# Substitutions in a nanobody designed against an ArnR1-like protein

The target is the ArnR1-like winged helix-turn-helix domain-containing protein of a Nitrososphaerota archaeon.

Target sequence: MPSDDSSVASETTAQTAPSNPPMAQQQIARRGRTEIMASLLEAAKEAKSRTHLMYASELDSRGLKKYLSFLISKNFVELQSRSTTRYRITTKGLEFLETHRKLESLQSV

Starting nanobody (VHH), numbered sequentially along the chain: DVQLVESGGGLVQAGGSLGLSCAASGTDDSGLIMGWYRQAPGKQREMVATSYYDGDTNYADSAKGRFTISRDNAKNTVYLQMNSLKPEDTAVYYCNYKDWSDDGPLESYWGQGTQVTVSS

Folding the sequences together gives this model.
């Protein structure tokens, strides 16, 4: 029975263990947020509803509200309001997205 | 429905300071965009300051450098700190709360307003 605990080590087997990642943790968090922003900007290349963006980004409502309010405040996304409110990438947002894609490609093998 | 209650208005001498607050109820989360508007007698209602859910802000030129908007999403409350007040700041100040409904238009709610009077 005591060997049952050995599976704990295999569960998170090292590969996920950020044993000592001072700066790395912050950079990983920033990359995650930037990737979420990029996915929203990609989806919003054509005007999209809130519900569509939730689905595309896999965020819950509060998560989407946080990211979408940031994109709106920076004028990366604009609102188009008629019978429904839709969100569409701006020229500034597109420039941000293209820069992100370029950085991403330079950082991959 | 969202209900908004402003407080903090009153009479203050020119050069003085006043803090406004607006508590929102009837929702589990803070608004996408919250802000303060004002309307002086005989004038159109105008934006003073806007706070986004993410923490970013925007100010009317007349407010920059003197007013500070902030929000506490946990308390669903937005604040306006007004410093270096001038008689021309005299107005009824209204809290505004904008949030989405599913795929409908943004819903916009207004408080009943709080009077700010700046004596010269």
């Amino acid at each position: 029975m005591p060997s049952d605990d050995s599976s704990v080590a295999s569960e998170t087997t090292a590969q996920t263990a950020p044993s000592n990642p001072p700066m790395a943790q912050q950079q990983i968090a920033r990359r995650g947020r930037t990737e979420i922003m990029a996915s929203l900007l990609e989806a919003a290349k054509e005007a999209k509803s809130r519900t569509h963006l939730m689905y595309a980004s896999e965020l819950d409502s509060r998560g989407l509200k946080k990211y979408l309010s940031f994109l709106i405040s920076k004028n990366f996304v604009e609102l188009q309001s008629r019978s429904t409110t839709r969100y569409r990438i701006t020229t500034k947002g597109l420039e941000f997205l293209e820069t992100h894609r370029k950085l991403e490609s330079l950082q991959s093998v | 429905d969202v209900q908004l209650v402003e407080s903090g208005g009153g009479l203050v001498q020119a050069g003085g300071s006043l803090g406004l607050s607006c508590a929102a109820s009837g929702t589990d989360d803070s608004g996408l965009i919250m802000g303060w508007y004002r309307q002086a007698p005989g004038k159109q209602r105008e934006m003073v300051a806007t706070s986004y859910y993410d923490g970013d802000t925007n100010y009317a030129d007349s407010a920059k450098g003197r007013f500070t908007i902030s929000r506490d999403n946990a308390k669903n409350t937005v604040y306006l700190q007004m410093n270096s007040l001038k008689p021309e700041d005299t107005a009824v100040y209204y809290c505004n709360y904008k949030d989405w409904s599913d795929d409908g238009p943004l819903e916009s709610y207004w408080g009943q307003g709080t009077q700010v009077t700046v004596s010269s």

All structures and binding outcomes described here are predicted by computation; none is measured.

## 1. D29S, Y53F and N58K

In the starting binder, which is the first incumbent, D29 of CDR1 forms salt bridges with target R62 and K65. In CDR2, Y53 lies against target K65 and K66, while N58 makes no consistent contact. Predicted binding by the D29S/Y53F/N58K variant surpasses that of the incumbent.

S29 only grazes target K65, F53 adds packing against R62, and K58 rests on S73 and hydrogen-bonds to its backbone. Binder W100 loses contact with target L68. The new CDR2 contacts may outweigh the lost salt bridges, although no single substitution can be credited. All three are carried forward.

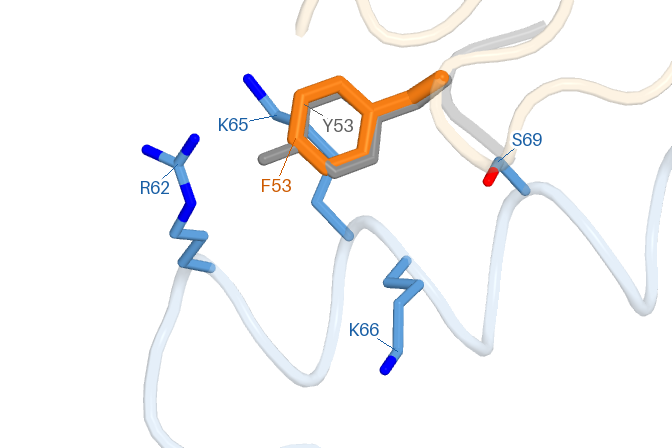
Y53F beside target R62, K65, K66 and S69, with the old side chain in gray, the new one in orange and target residues in blue. These views use one predicted model apiece and draw its polar contacts as dashes; the text goes by what most predictions agree on, which may be fewer bonds.

## 2. F53L

This substitution replaces a ring that lies across target R62, K65 and K66 with a branched aliphatic group. F53L shifts predicted binding sharply downward.

The variant cannot be placed on the target with confidence, so its contacts are unknown. A flat ring plausibly covers the long hydrocarbon stems of arginine and lysine better than leucine can. F53 is retained.

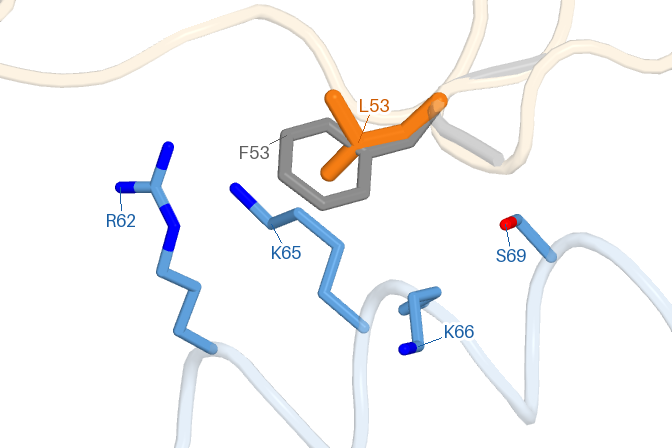
F53L superimposed on the incumbent's pose, with target R62, K65, K66 and S69.

## 3. P105N

Binder P105, in CDR3, touches S83 in a target loop. In the P105N variant, the binder's modelled hold on the target is stronger.

N105 lies against target T84 and hydrogen-bonds to the backbone of T85, a strand residue, while the backbone of binder S101 loses a hydrogen bond to target R50. The gain probably reflects an amide that can pair with exposed backbone, which the proline ring cannot do. P105N joins the incumbent.

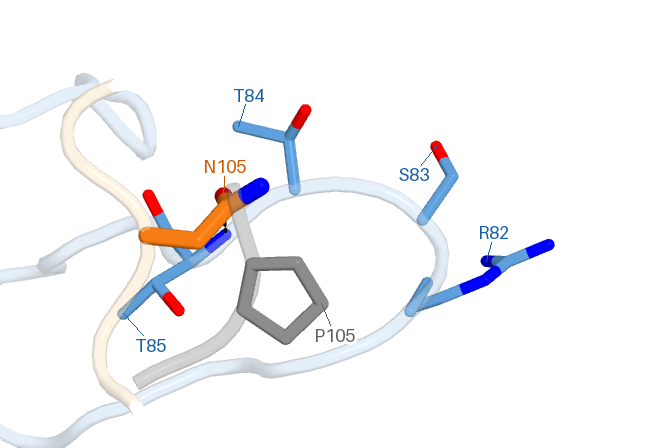
P105N beside target R82, S83, T84 and T85.

## 4. S29Q

Binder S29, which only brushes target K65, is exchanged for a longer neutral side chain. On this prediction, S29Q would leave binding about the same.

Q29 makes similarly marginal contact with K65, suggesting that extra reach alone offers little at this edge of the interface. The incumbent keeps S29.

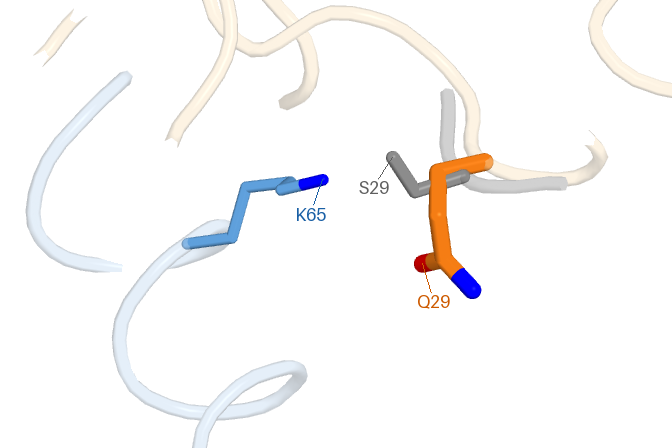
S29Q beside target K65.

## 5. L32W

Binder L32, in CDR1, sits against K65 and S69 on a target helix. Predicted binding by the L32W variant falls far behind that of the incumbent.

No reliable binding geometry emerges. The indole may be too large for the space that leucine occupies against the helix, and L32 stays.

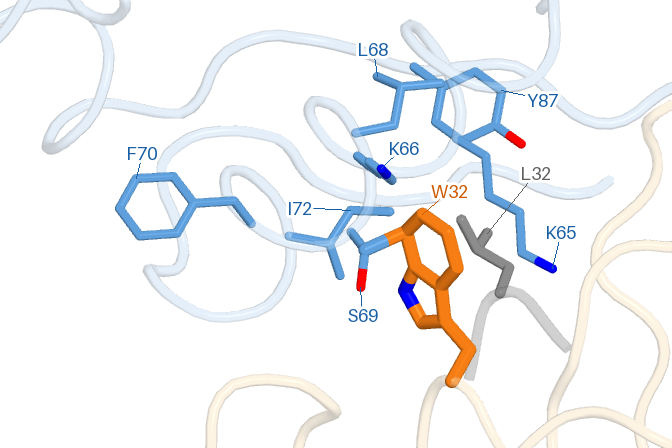
L32W among target residues including K65, L68, S69 and I72.

## 6. Y52F, F53L and L106Y

Binder Y52 covers target S69, I72 and S73, and F53 covers R62, K65 and K66. Binder L106 meets target strand residues L79 and T85, and its backbone hydrogen-bonds to T85. Together, Y52F, F53L and L106Y move expected binding steeply downward.

The arrangement of the complex becomes uncertain. Because F53L has a comparable effect alone, the result says little about the other two substitutions. None is adopted.

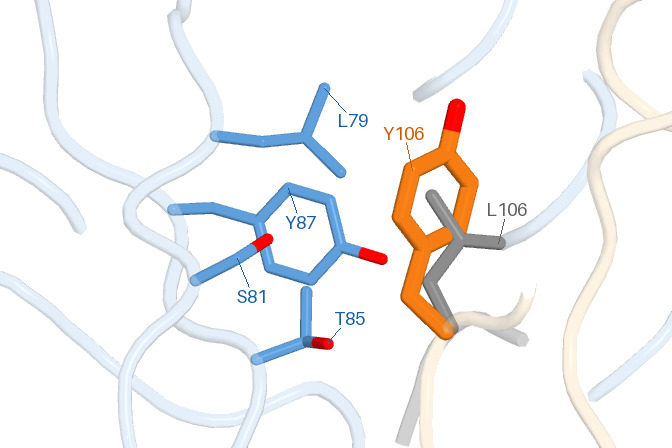
L106Y beside target L79, S81, T85 and Y87.

## 7. D99N

Binder D99, in CDR3, forms a salt bridge with target K65. Asparagine has nearly the same shape but no charge. In the D99N variant, the predicted hold on the target is much weaker.

The variant has no dependable placement. Since the size of the side chain hardly changes, the likely cause is the loss of negative charge opposite K65, a lysine flanked by binder L32, F53 and W100. D99 is kept.

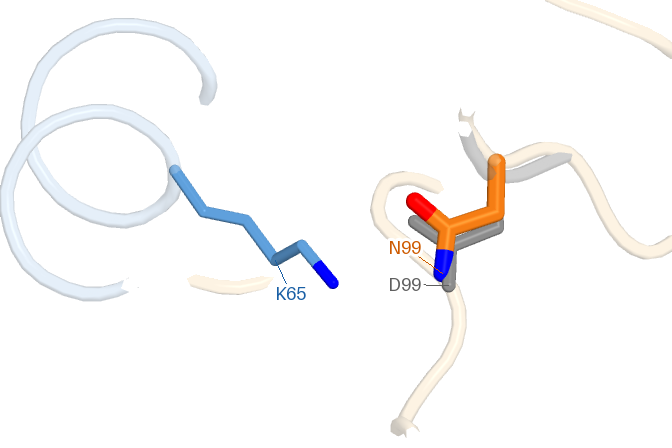
D99N overlaid on the incumbent's pose, with target K65.

## 8. Y52F, F53Y and N105P

Y52F removes the hydroxyl from the binder ring facing target S69, I72 and S73. F53Y and N105P restore starting residues where the incumbent touches target R62, K65 and K66, and T84 and T85, respectively. As modelled, this combination would make binding far weaker.

F52 keeps the same neighbours, and Y53 hydrogen-bonds to target R62 instead of packing against it. P105 returns to target S83, giving up the hydrogen bond to T85, and binder L106 loses contact with target L79. Reversing P105N probably contributes, but the shares of the three substitutions cannot be separated. The incumbent stands.

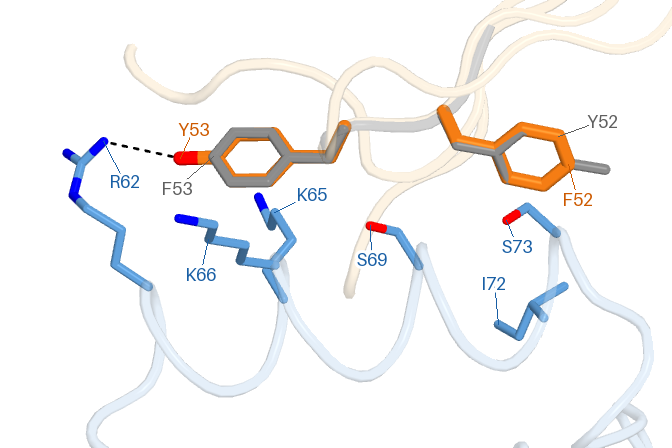
F53Y and Y52F beside target R62, K65, K66, S69, I72 and S73.

## 9. Y52M, F53L and G104A

Binder Y52 and F53 together span the target helix from R62 to S73, whereas G104 has only glancing contact with target R50. Computed binding by the Y52M/F53L/G104A variant trails that of the incumbent by a wide margin.

No well-defined complex is obtained. F53L could account for this by itself, leaving the effects of methionine and alanine unresolved. The variant is set aside.

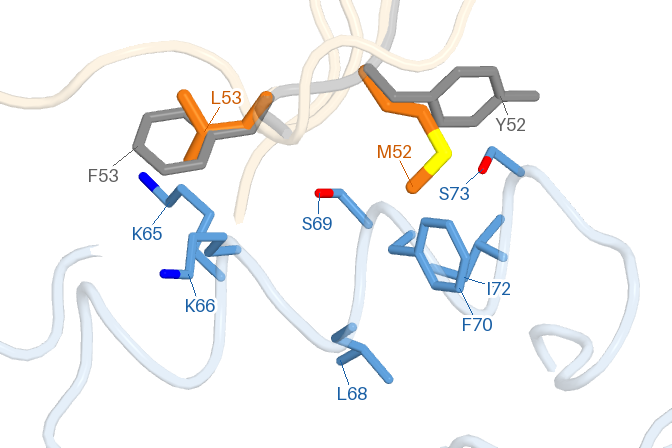
F53L and Y52M superimposed on the incumbent's pose, with target residues including K65, K66, S69, I72 and S73.

## 10. I33N, Y52F and W100Y

Binder I33 grazes target I72, and Y52 rests on S69, I72 and S73. Binder W100 nestles against target R50, L64 and K65 and hydrogen-bonds to Y87. With I33N, Y52F and W100Y, predicted binding drops steeply.

The binder's position is too uncertain to assign contacts. Tyrosine may fail to reproduce the indole's broad surface and hydrogen-bond geometry, and a polar residue at 33 might disturb the binder's own packing, but neither is tested alone. None of the three is kept.

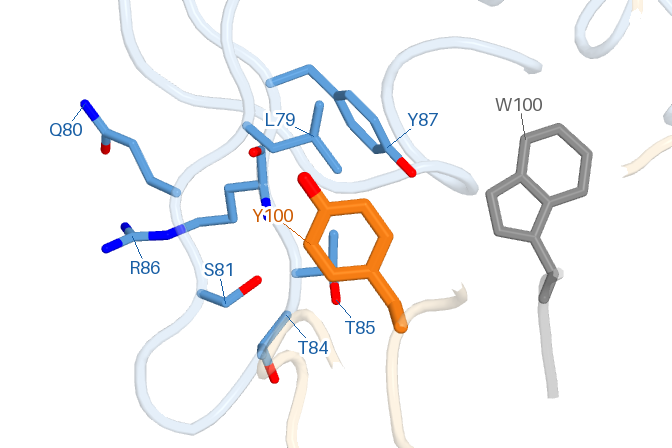
W100Y overlaid on the incumbent's pose, with target residues including L79, T85 and Y87.

## 11. L32Y, F53L and D99Y

All three binder positions engage target K65: L32 and F53 through packing, and D99 through its salt bridge. In the L32Y/F53L/D99Y variant, the expected hold on the target is greatly weakened.

No trustworthy pose results. This is consistent with the single substitutions, in which enlarging residue 32, removing the ring at 53 or neutralizing residue 99 each suffices for a large predicted loss. The incumbent is unchanged.

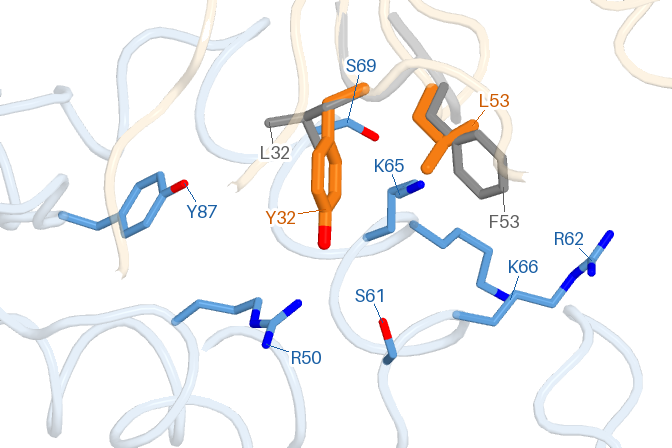
L32Y and F53L superimposed on the incumbent's pose, with target residues including R62, K65, K66 and S69.

## 12. Y52T

A small, branched side chain replaces the binder ring that covers target S69, I72 and S73. According to the prediction, Y52T would make binding much weaker.

The model does not settle on a convincing complex. Threonine retains a hydroxyl but is probably too short to span these residues on adjacent helical turns, which points to the ring's surface as the useful feature. Y52 remains.

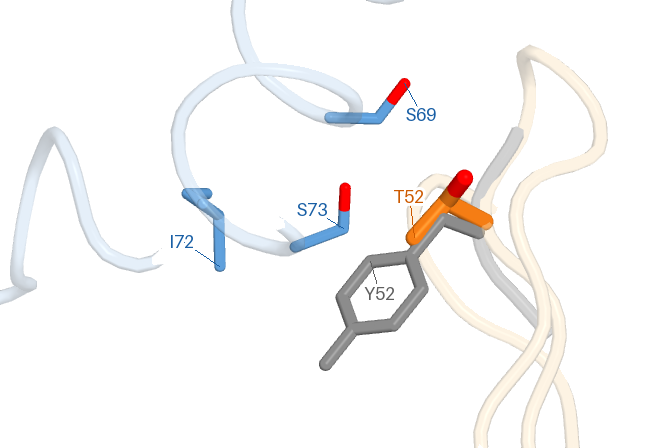
Y52T beside target S69, I72 and S73.

## 13. Y52F, F53Y and K58N

Y52F and F53Y move a hydroxyl between the neighbouring binder rings that line the target helix from R62 to S73. K58N shortens a side chain that lies on target S73 and hydrogen-bonds to its backbone. Predicted binding by this variant is far below that of the incumbent.

F52 preserves its packing, Y53 trades packing against target R62 for a hydrogen bond, and N58 scarcely reaches S73. Losing the lysine's contacts may matter. However, variant 8 shares both aromatic substitutions and also fares poorly, so that pair may contribute, even though its modest contact changes do not explain so large a loss. All three are discarded.

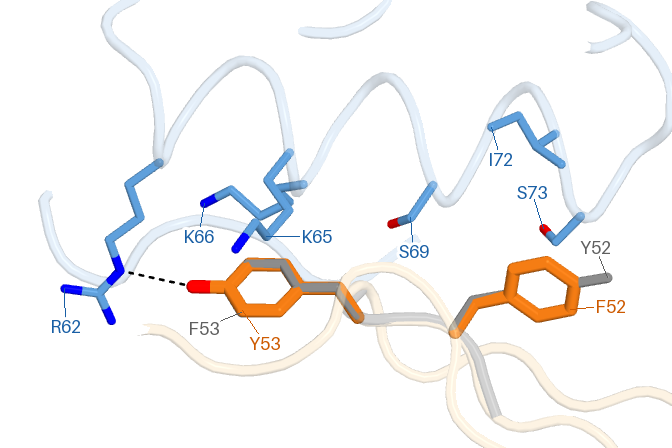
F53Y and Y52F with target R62, K65, K66, S69, I72 and S73.

## 14. D54V

Binder D54, in CDR2, lies against target K66 and F70 and hydrogen-bonds to S69 through both backbone and side chain. D54V moves predicted binding upward.

V54 keeps the packing and the backbone bond to S69, loses the side-chain bond, and gains a backbone-to-backbone hydrogen bond with target F70. Nearby, binder D56 now bonds to target S73 through its backbone instead of its side chain and shifts its packing to K74, while binder K58 loses its bond to the S73 backbone. A nonpolar side chain probably suits the F70 ring better than a carboxylate does, and may let the loop reseat. D54V is carried forward.

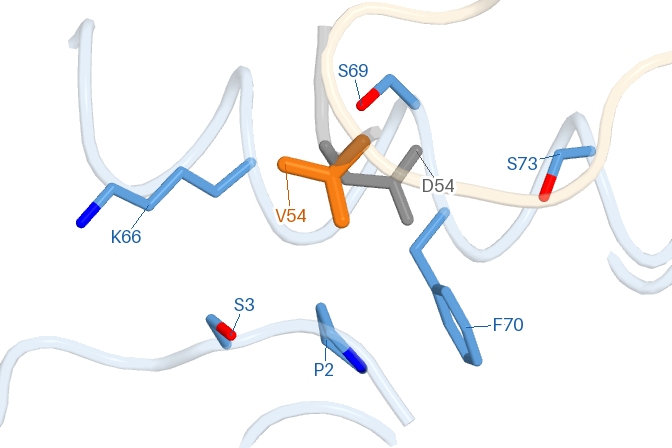
D54V among target residues including K66, S69, F70 and S73.

## 15. D56F

Binder D56 lies against target K74 and forms a salt bridge with it, while its backbone hydrogen-bonds to S73. In the D56F variant, the computed hold on the target is weaker.

F56 contacts target F70 and K74 but makes neither polar interaction, and binder V54 loses its backbone bond to F70. Binder F53 regains packing against target R62, and binder K58 its bond to S73, apparently without compensating. Charge pairing with K74 seems more valuable here than added nonpolar surface. D56 is retained.

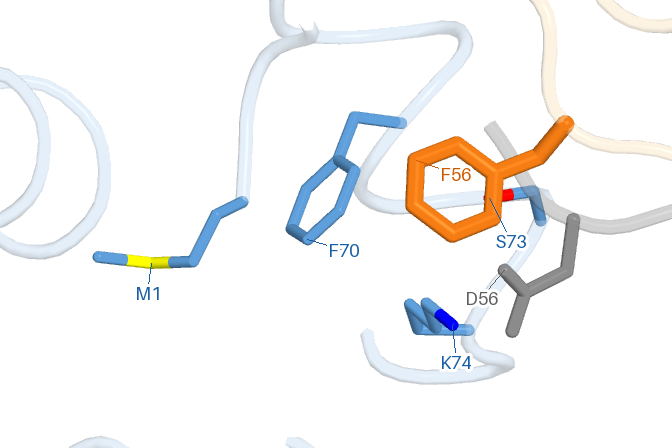
D56F beside target M1, F70, S73 and K74.

## 16. G55I

Binder G55 lightly touches target F70 and S73, and isoleucine adds a bulky, branched side chain. On this prediction, G55I would weaken binding.

I55 finds no lasting contact with the target, and its neighbours rearrange. Binder V54 exchanges packing against target K66 for S69 and loses its backbone bond to F70. Binder D56 bonds to target S73 through its side chain instead of its backbone, and binder F53 picks up target R62. Glycine may permit a loop shape that isoleucine disfavors. G55 stays.

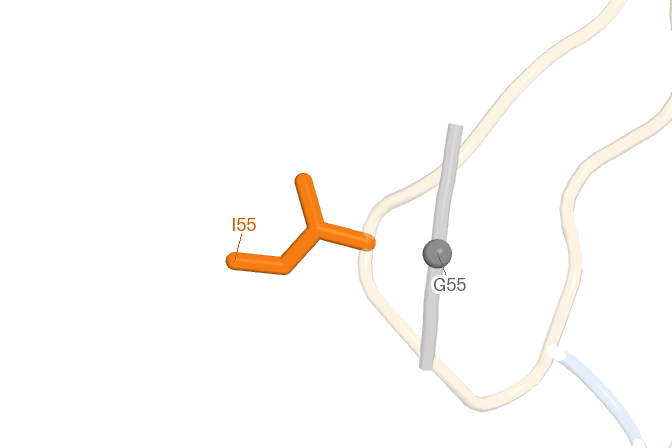
G55I, with the incumbent superimposed on the variant's pose and no target residue near enough to be drawn.

## Final design and target preferences

The best design is variant 14, which carries D29S, Y53F, D54V, N58K and P105N. It is predicted to bind far better than the starting nanobody, and its interface is modelled with confidence.

Final sequence: DVQLVESGGGLVQAGGSLGLSCAASGTDSSGLIMGWYRQAPGKQREMVATSYFVGDTKYADSAKGRFTISRDNAKNTVYLQMNSLKPEDTAVYYCNYKDWSDDGNLESYWGQGTQVTVSS

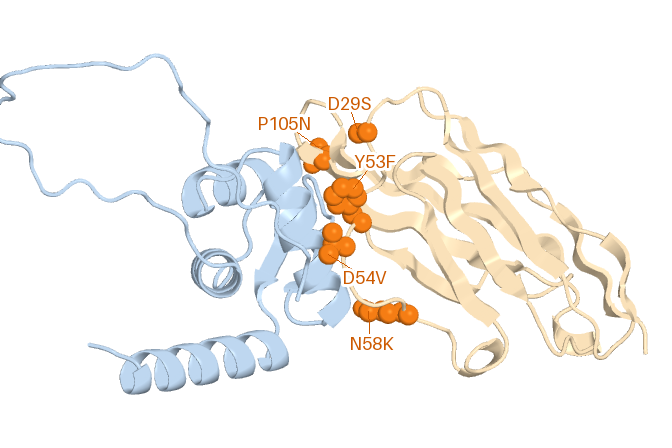
The final complex, with the target in pale blue, the binder in pale orange and side chains that differ from the start as orange spheres.

The predictions favor a binder that surrounds target K65 with a negative charge at 99, a moderately sized nonpolar residue at 32 and an aromatic ring at 53, phenylalanine in the best design. Binder W100 completes this group and reaches target R50, L64 and Y87, although its contribution is not isolated.

Further along the target helix, they favor a ring at binder position 52 over S69, I72 and S73, a compact nonpolar residue at 54 against F70, glycine at 55 and an acidic residue at 56 opposite K74. Lysine at 58 is supported only in combination with other substitutions. At the target strand, an amide at binder position 105 is preferred to proline and bonds to the T85 backbone, with binder L106 alongside. Position 29 accepts serine or glutamine about equally.

The substitutions to avoid, on these predictions, are those that neutralize D99, enlarge L32 or G55, replace the rings at 52 and 53 with smaller side chains, or trade the charge of D56 for nonpolar bulk.